# Mutating an antibody Fv against a bacterial acyl-CoA-binding protein

The target is a bacterial acyl-CoA-binding protein, or possibly one domain of it: MSDLASLFQTAQDEVVKLNDAPDVQTKLKLYALFKQASEGDVSGDRPGAINFVAQAKYDAWAKLKGVSSDGAKQQYIDLVEELKRNDS

The starting Fv, numbered sequentially along each chain: VH: EVQLVESGGGVVQPGGSLRLSCVASGFTFSISEDNWVRQAPGKGLEWVAFVIELNNKEYYAESVRGRFTISRDDSKNTVFLQMDSLRPEDTAIYYCAKDWEDLSSEDSGSLEQHWGQGTLVTVSS VL: QSALTQPASVSGSPGQSITISCTGTSSDVGRIDSVSWYRQHPGEAPKAIIFDVNKRPSGISNRFSGSKFGNTASLTISGLQAEDEADYYCAADTADGLLLFGGGTKVTVL

The two are predicted to dock like this:
């Protein structure tokens, strides 16, 4: 298992254990980075307006189009480490 | 396990004010809509207000518009209902309720709902 | 405003199936596509039993099912049990995105 893949898995395990909830934009960025790292560029149709959360998730993922899997993993790890430093 | 705990209810005279709080725990990696729903004694459920975490837009029932204000403190995972110009018809148990989606799951299309146990507001002379 | 109409009461015997209706009363109110159902036992907080018309939250018995046809949503309780005796509320979004509850249905198990 590569060092990056191991760190990415550790970051995923740690993010759900934070005491302080990140703000909504940070939550969406984490989701988007996870999807980009795991599945690549966004796929499927943009959800309809009535599904506000689903649209926001799609749009956040779409902003990462073209980011490599390894790049997305590193950004995810860095963001989780920042959140841990600021956690109560 | 998720929890919602309301507080701030009490007895107040007409024209008075109260501020309700709803503290949430167990929702760390989710996106939610936060609601206040009330139930007058012996009556059905009436939606009062909600706020959408995604964009902070606030919505109010006509019966409370201009008198009640919903707000959020993201740092403490708390939702408030400021109630001003209270009337006897505002007497009710006030529940907070959270519609939320867990972002930690691969299948993120599942919505969950959770309700607190309520706090009693009595408006009487 | 009671923009969602429910029967005031429904009754049945243990083991039977009952159905509670929830009908939108105007075109700008009650989008049945997002209807949810709540059960409330006396002295307790409401509990969601159906969302998105026909989906059950975790821990809700498959005896509860939801459906819709036209502007009417239905909650069906099969294999009726004494614990099902409660008040049941539908809720739906208006065209403006506001939330409305139906007037409630008292279910009695005979």
């Amino acid at each position: 298992m590569s060092d990056l893949a191991s760190l990415f898995q550790t970051a995923q395990d740690e993010v759900v254990k934070l005491n302080d909830a990140p703000d909504v934009q940070t939550k969406l960025k984490l989701y988007a980075l996870f999807k980009q790292a795991s599945e690549g560029d966004v796929s499927g149709d943009r959800p309809g307006a009535i599904n506000f959360v689903a649209q926001a998730k799609y749009d956040a993922w779409a902003k990462l189009k073209g980011v490599s899997s390894d790049g997305a993993k590193q950004q995810y790890i860095d963001l989780v480490e920042e959140l841990k430093r600021n956690d109560s | 396990e998720v929890q919602l705990v309301e507080s701030g209810g009490g007895v107040v005279q007409p024209g008075g004010s109260l501020r309700l709080s709803c503290v949430a725990s167990g929702f760390t990696f989710s996106i939610s809509e936060d609601n206040w729903v009330r139930q007058a004694p012996g009556k059905g459920l009436e939606w009062v207000a909600f706020v959408i975490e995604l964009n902070n837009k606030e919505y109010y029932a006509e019966s409370v518009r201009g008198r009640f204000t919903i707000s959020r403190d993201d740092s403490k995972n708390t939702v408030f209902l400021q109630m001003d110009s209270l009337r006897p018809e505002d007497t009710a148990i006030y529940y907070c309720a959270k519609d939320w989606e867990d972002l930690s799951s691969e299948d993120s299309g599942s919505l969950e709902q959770h309700w607190g146990q309520g706090t009693l507001v009595t408006v009487s002379s | 405003q009671s923009a969602l109409t429910q029967p005031a009461s429904v009754s049945g015997s243990p083991g039977q199936s009952i159905t509670i209706s929830c009908t939108g009363t105007s075109s700008d109110v009650g989008r049945i596509d997002s209807v949810s159902w709540y059960r409330q036992h006396p002295g307790e907080a409401p509990k969601a039993i159906i969302f998105d018309v026909n989906k059950r939250p975790s821990g809700i018995s498959n005896r509860f099912s939801g459906s819709k046809f036209g502007n009417t949503a239905s909650l069906t309780i099969s294999g009726l049990q004494a614990e099902d005796e409660a008040d049941y509320y539908c809720a739906a979004d208006t065209a403006d995105g506001l939330l409305l509850f139906g007037g409630g249905t008292k279910v009695t198990v005979l």

All structures and binding outcomes here are computed predictions, and none comes from an assay.

## Trial 1: VH Leu54 to Arg

VH Leu54, in CDR-H2, rests against the target's Phe52 and Ala56. Here's the takeaway for arginine at this position: predicted binding deteriorates.

The mutant has no reliable pose from which to read contacts, but a charged side chain is probably a poor partner for this nonpolar patch. Leucine stays.

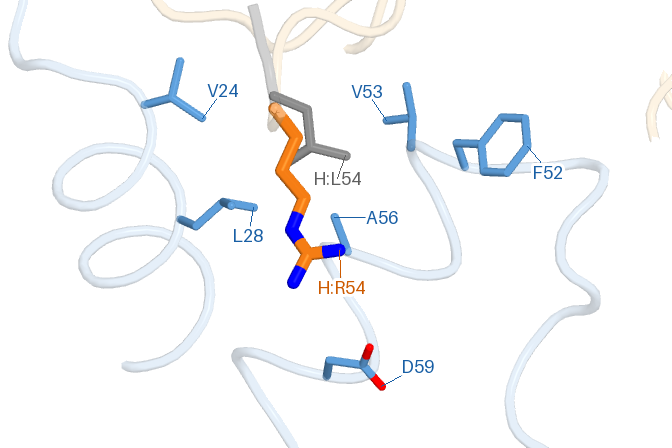
VH Leu54 to Arg, with the old side chain in gray, the new one in orange, and target residues including Phe52, Val53 and Ala56 in blue. These views use one predicted model apiece and draw its polar contacts as dashes; the text counts only contacts that most of the models share.

## Trial 2: VL Arg31 to Val

VL Arg31, in CDR-L1, only grazes the target's Ile50. Mutate it to valine, and predicted binding is about the same.

Valine makes no consistent contact with the target. The arginine seems to contribute little, but replacing it brings no gain, so the mutation is not kept.

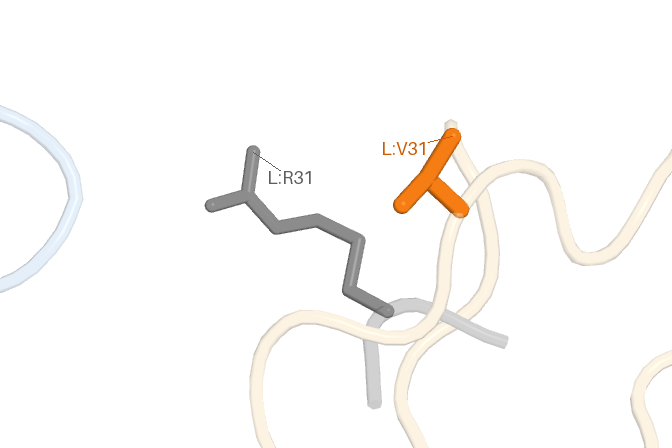
VL Arg31 to Val, with the old binder laid onto the new pose and no target residue near enough to draw.

## Trial 3: VH Leu103 to Arg

VH Leu103, in CDR-H3, lies against the target's Lys27 and Lys57. In the prediction, arginine here renders the binder less sticky toward the target.

Where this mutant would sit is uncertain. A lysine has a hydrocarbon stem that leucine can pack along, whereas the larger arginine may fit poorly and be repelled by the lysines' positive tips. The starting design stands.

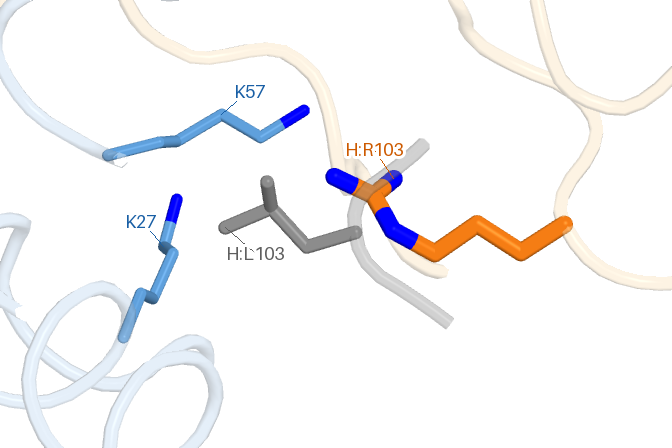
VH Leu103 to Arg, with the variant laid onto the earlier design's pose beside target Lys27 and Lys57.

## Trial 4: VH Leu103 to Phe

The same leucine, next to target Lys27 and Lys57, now becomes phenylalanine. The takeaway is that modelled binding deteriorates.

Again, no dependable pose emerges. With both a charged and an aromatic replacement falling short, the site seems to care about size and shape as well as hydrophobicity. Leucine is retained.

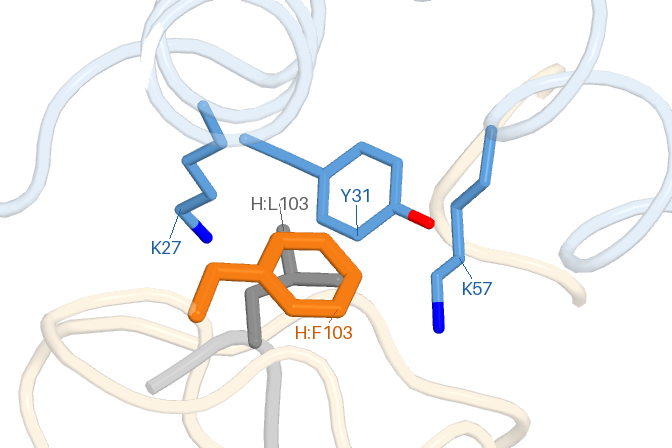
VH Leu103 to Phe, with target Lys27, Tyr31 and Lys57.

## Trial 5: VH Ser104 to His

VH Ser104, in CDR-H3, just brushes the target's Val16. In the histidine mutant, predicted binding is enhanced.

Histidine packs against target Gln12 and Phe34 and forms a hydrogen bond with target Tyr76. Elsewhere, VH Leu54 gains contact with target Val53. The imidazole ring likely helps by combining a flat packing surface with polar nitrogens, at a distance serine cannot reach. This becomes the best design so far.

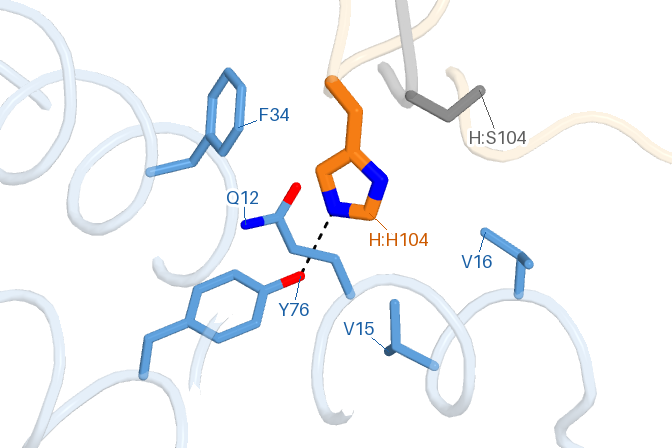
VH Ser104 to His, with target Gln12, Val16, Phe34 and Tyr76.

## Trial 6: VL Ile32 to Thr

VL Ile32, in CDR-L1, has no stable contact with the target. In the model, threonine renders the binder about as sticky as the best design so far.

Threonine skims the target's Ile50, apparently too lightly to matter. The mutation is not carried forward.

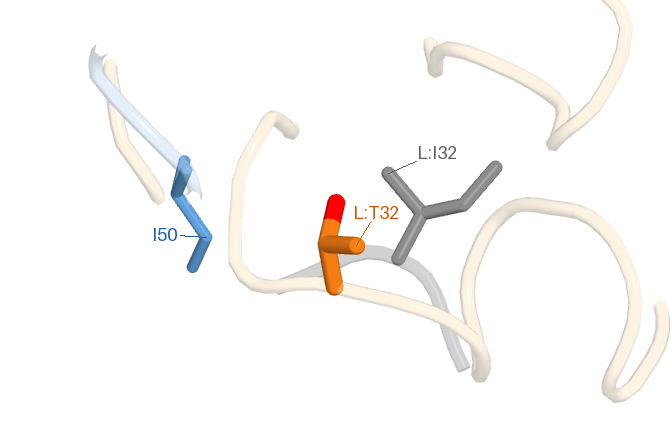
VL Ile32 to Thr near target Ile50, with the old binder laid onto the new pose.

## Trial 7: VH Phe29 to Arg

VH Phe29, in CDR-H1, presses against the target's Lys27 and Leu30. Here's the takeaway for swapping it for arginine: computed binding deteriorates.

Arginine lies against target Val16 instead, and VH Glu106 loses its packing with target Phe34. A flexible, charged side chain probably cannot stand in for a broad nonpolar ring, especially beside a lysine. Phenylalanine stays.

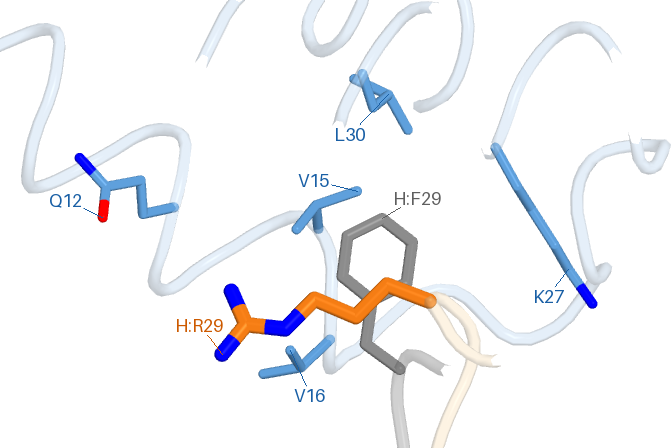
VH Phe29 to Arg, with target Val16, Lys27 and Leu30.

## Trial 8: VH Glu53 to Val

VH Glu53, in CDR-H2, touches the target's Val24 and forms a salt bridge with its Lys27. Mutate it to valine, and predicted binding is diminished.

The mutant cannot be placed on the target with confidence. Valine has no charge to pair with the lysine, so the missing salt bridge is the likely cost. Glutamate is kept.

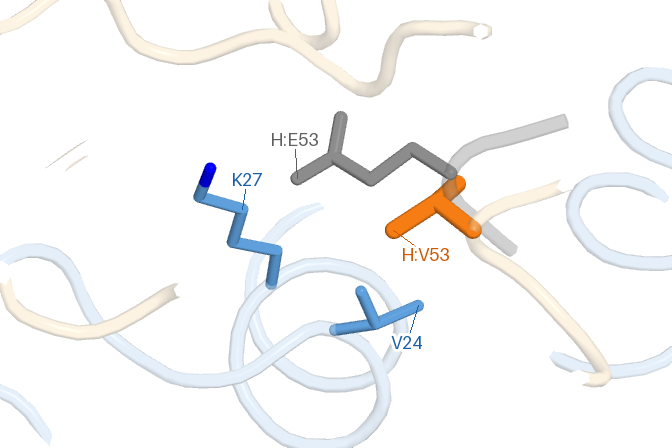
VH Glu53 to Val, with target Val24 and Lys27.

## Trial 9: VH Ile52 to Leu

In the best design so far, VH Ile52 of CDR-H2 makes only glancing contact with the target's Phe52 and Val53. Changing it to leucine is predicted to render the binder stickier.

Leucine settles against target Phe52. It has the same atoms as isoleucine but branches one carbon farther from the backbone, which may present its methyl groups better to the aromatic ring. The mutation is carried forward alongside VH His104.

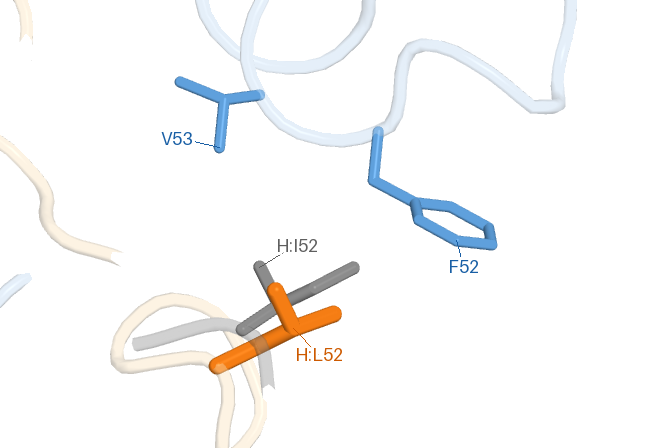
VH Ile52 to Leu, with target Phe52 and Val53.

## Trial 10: VH His104 to Thr

VH His104 sits against target Gln12 and Phe34 and hydrogen-bonds to target Tyr76. The takeaway for threonine here is that predicted binding deteriorates sharply.

Threonine merely grazes target Val16, as serine did, and VH Phe29 loses the contact it has by now made with that valine. Both small hydroxyl side chains appear too short for this site, which supports the idea that histidine's reach and ring matter. Histidine remains.

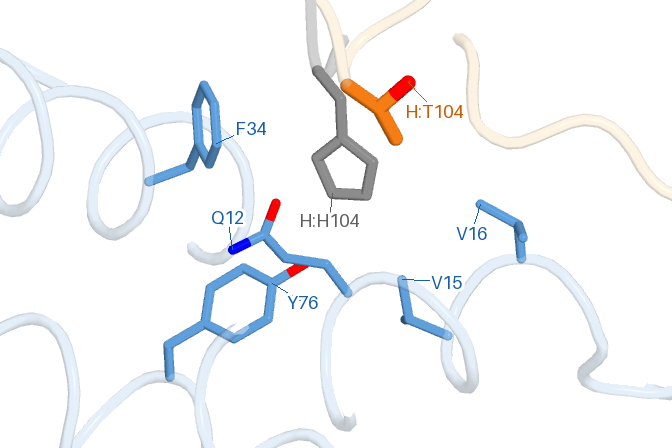
VH His104 to Thr, with target Gln12, Val16, Phe34 and Tyr76.

## Trial 11: VH Glu101 to Tyr

VH Glu101, in CDR-H3, forms a salt bridge with the target's Lys57. In the tyrosine mutant, modelled binding is enhanced.

Tyrosine packs against target Val53, and neighboring VH Asp102 gains a backbone hydrogen bond with target Lys57. The lysine thus keeps a polar partner while the ring covers nonpolar surface, and together these plausibly outweigh the lost salt bridge. This is now the best design so far.

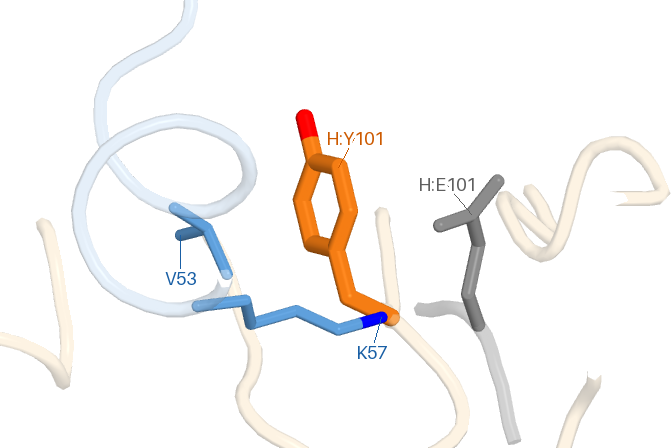
VH Glu101 to Tyr, with target Val53 and Lys57.

## Trial 12: VH Phe29 to Leu

VH Phe29 now nestles among the target's Val15, Val16 and Leu30. In the prediction, leucine at this position renders the binder less sticky.

Leucine gives up that cluster and touches target Pro22 instead. Since arginine also falls short here, the likely requirement is a side chain that is both nonpolar and broad enough to span the patch. Phenylalanine is kept.

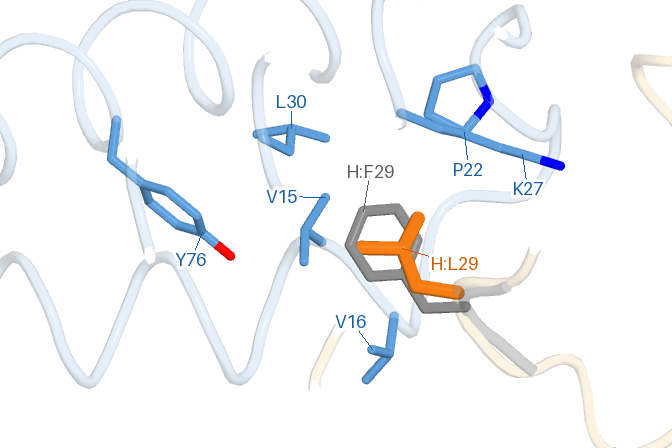
VH Phe29 to Leu, with target Val15, Val16, Pro22 and Leu30.

## Trial 13: VL Asp93 to Arg

VL Asp93, in CDR-L3, rests on Ile50 in a loop of the target. Here's the takeaway for reversing its charge with arginine: predicted binding improves.

Arginine keeps the contact with target Ile50 and extends to target Phe52. No salt bridge appears, so the benefit probably comes from its length and its ability to lie along an aromatic ring. The mutation joins the best design so far.

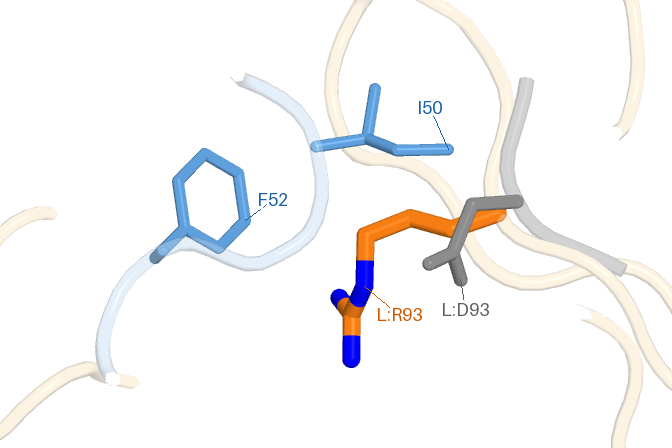
VL Asp93 to Arg, with target Ile50 and Phe52.

## Trial 14: VH Leu54 to Val

VH Leu54 contacts the target's Phe52 and Ala56, as it did at the start. Mutate it to valine, and computed binding is diminished.

Valine still meets target Ala56 but no longer packs against target Phe52. Taken with the arginine result, this suggests that the position needs a nonpolar side chain with leucine's reach. The mutation is dropped.

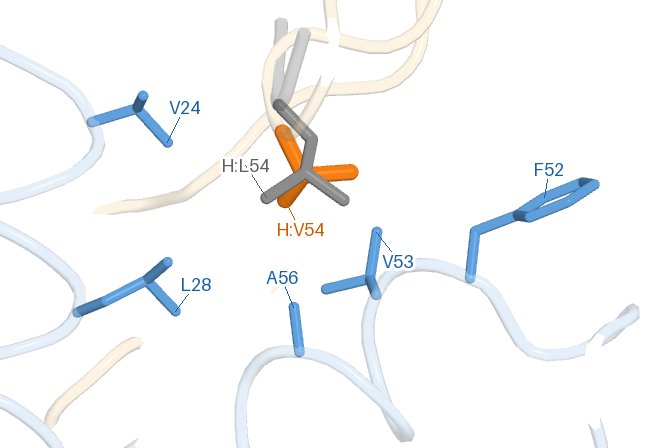
VH Leu54 to Val, with target Phe52, Val53 and Ala56.

## Trial 15: VH Trp100 to Gln

VH Trp100, in CDR-H3, makes no persistent contact with the target. In the model, glutamine leaves the binder not appreciably more or less sticky.

Glutamine does not engage the target either, which probably explains the indifference. Even a large aromatic residue in CDR-H3 need not be part of the interface. Tryptophan stays.

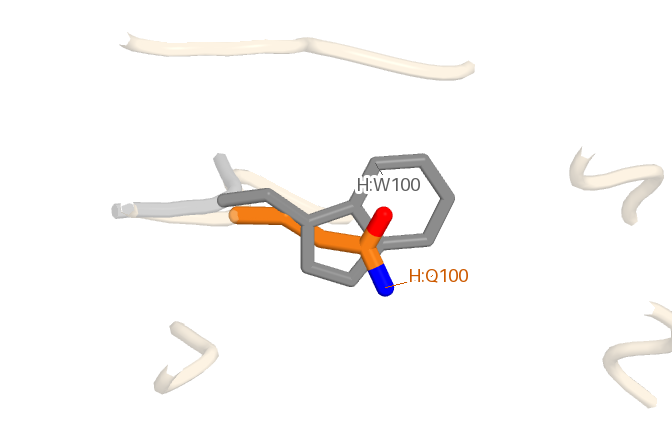
VH Trp100 to Gln, with no target residue near enough to draw.

## Trial 16: VH Glu106 to Gln

VH Glu106, in CDR-H3, makes a backbone hydrogen bond with target Lys35 and sits near target Glu39, another negative charge. The takeaway for neutral glutamine is that predicted binding deteriorates.

The hydrogen bond survives and the like-charge pairing is gone, so the contacts do not explain the loss. Glutamate is retained.

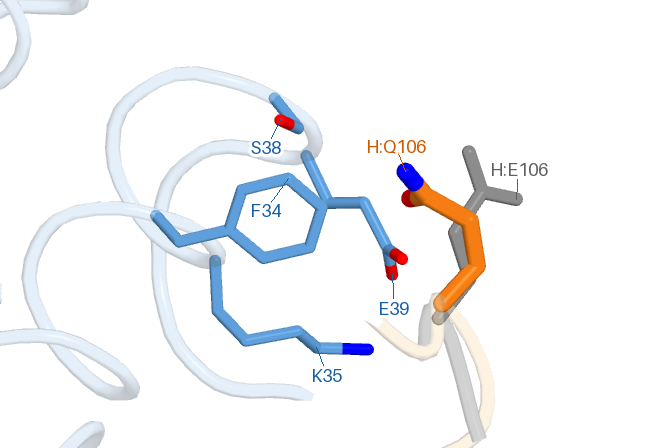
VH Glu106 to Gln, with target Phe34, Lys35, Ser38 and Glu39.

## The final design

The best design overall is the one from trial 13, which combines VH Ile52 to Leu, VH Glu101 to Tyr, VH Ser104 to His and VL Asp93 to Arg. It is predicted to bind far better than the starting Fv, and its interface is modelled with confidence.

The final sequence: VH: EVQLVESGGGVVQPGGSLRLSCVASGFTFSISEDNWVRQAPGKGLEWVAFVLELNNKEYYAESVRGRFTISRDDSKNTVFLQMDSLRPEDTAIYYCAKDWYDLHSEDSGSLEQHWGQGTLVTVSS VL: QSALTQPASVSGSPGQSITISCTGTSSDVGRIDSVSWYRQHPGEAPKAIIFDVNKRPSGISNRFSGSKFGNTASLTISGLQAEDEADYYCAARTADGLLLFGGGTKVTVL

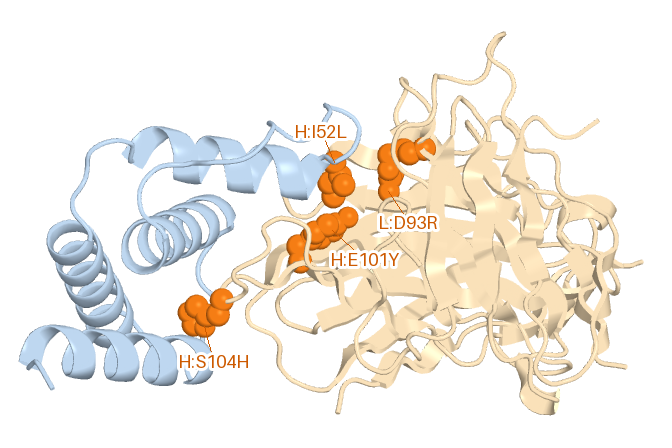
The whole final complex, with the target in pale blue, the binder in pale orange, and side chains that differ from the start as orange spheres.

## What this target wants from a binder

The predictions favor close packing around the target's Ile50, Phe52, Val53 and Ala56. Leucines at VH 52 and VH 54, tyrosine at VH 101 and a long arginine at VL 93 all serve this nonpolar patch. They also favor rings at two other sites: phenylalanine at VH 29 against target Val15, Val16 and Leu30, and histidine at VH 104, which reaches target Gln12 and Phe34 and hydrogen-bonds to target Tyr76.

Around target Lys27, the preferred partners are glutamate at VH 53 for the salt bridge and leucine at VH 103 for packing. Charges are best judged one at a time, since the salt bridge at VH 101 can be traded away for a predicted gain, while glutamate at VH 106 is favored over glutamine despite its acidic neighbor on the target.

The predictions argue against arginine at VH 29, 54 or 103, smaller side chains at VH 29, 54 and especially 104, valine at VH 53, and a bulky phenylalanine at VH 103. The mutations tried at VL 31, VL 32 and VH 100, which scarcely meet the target, make little difference to expected binding.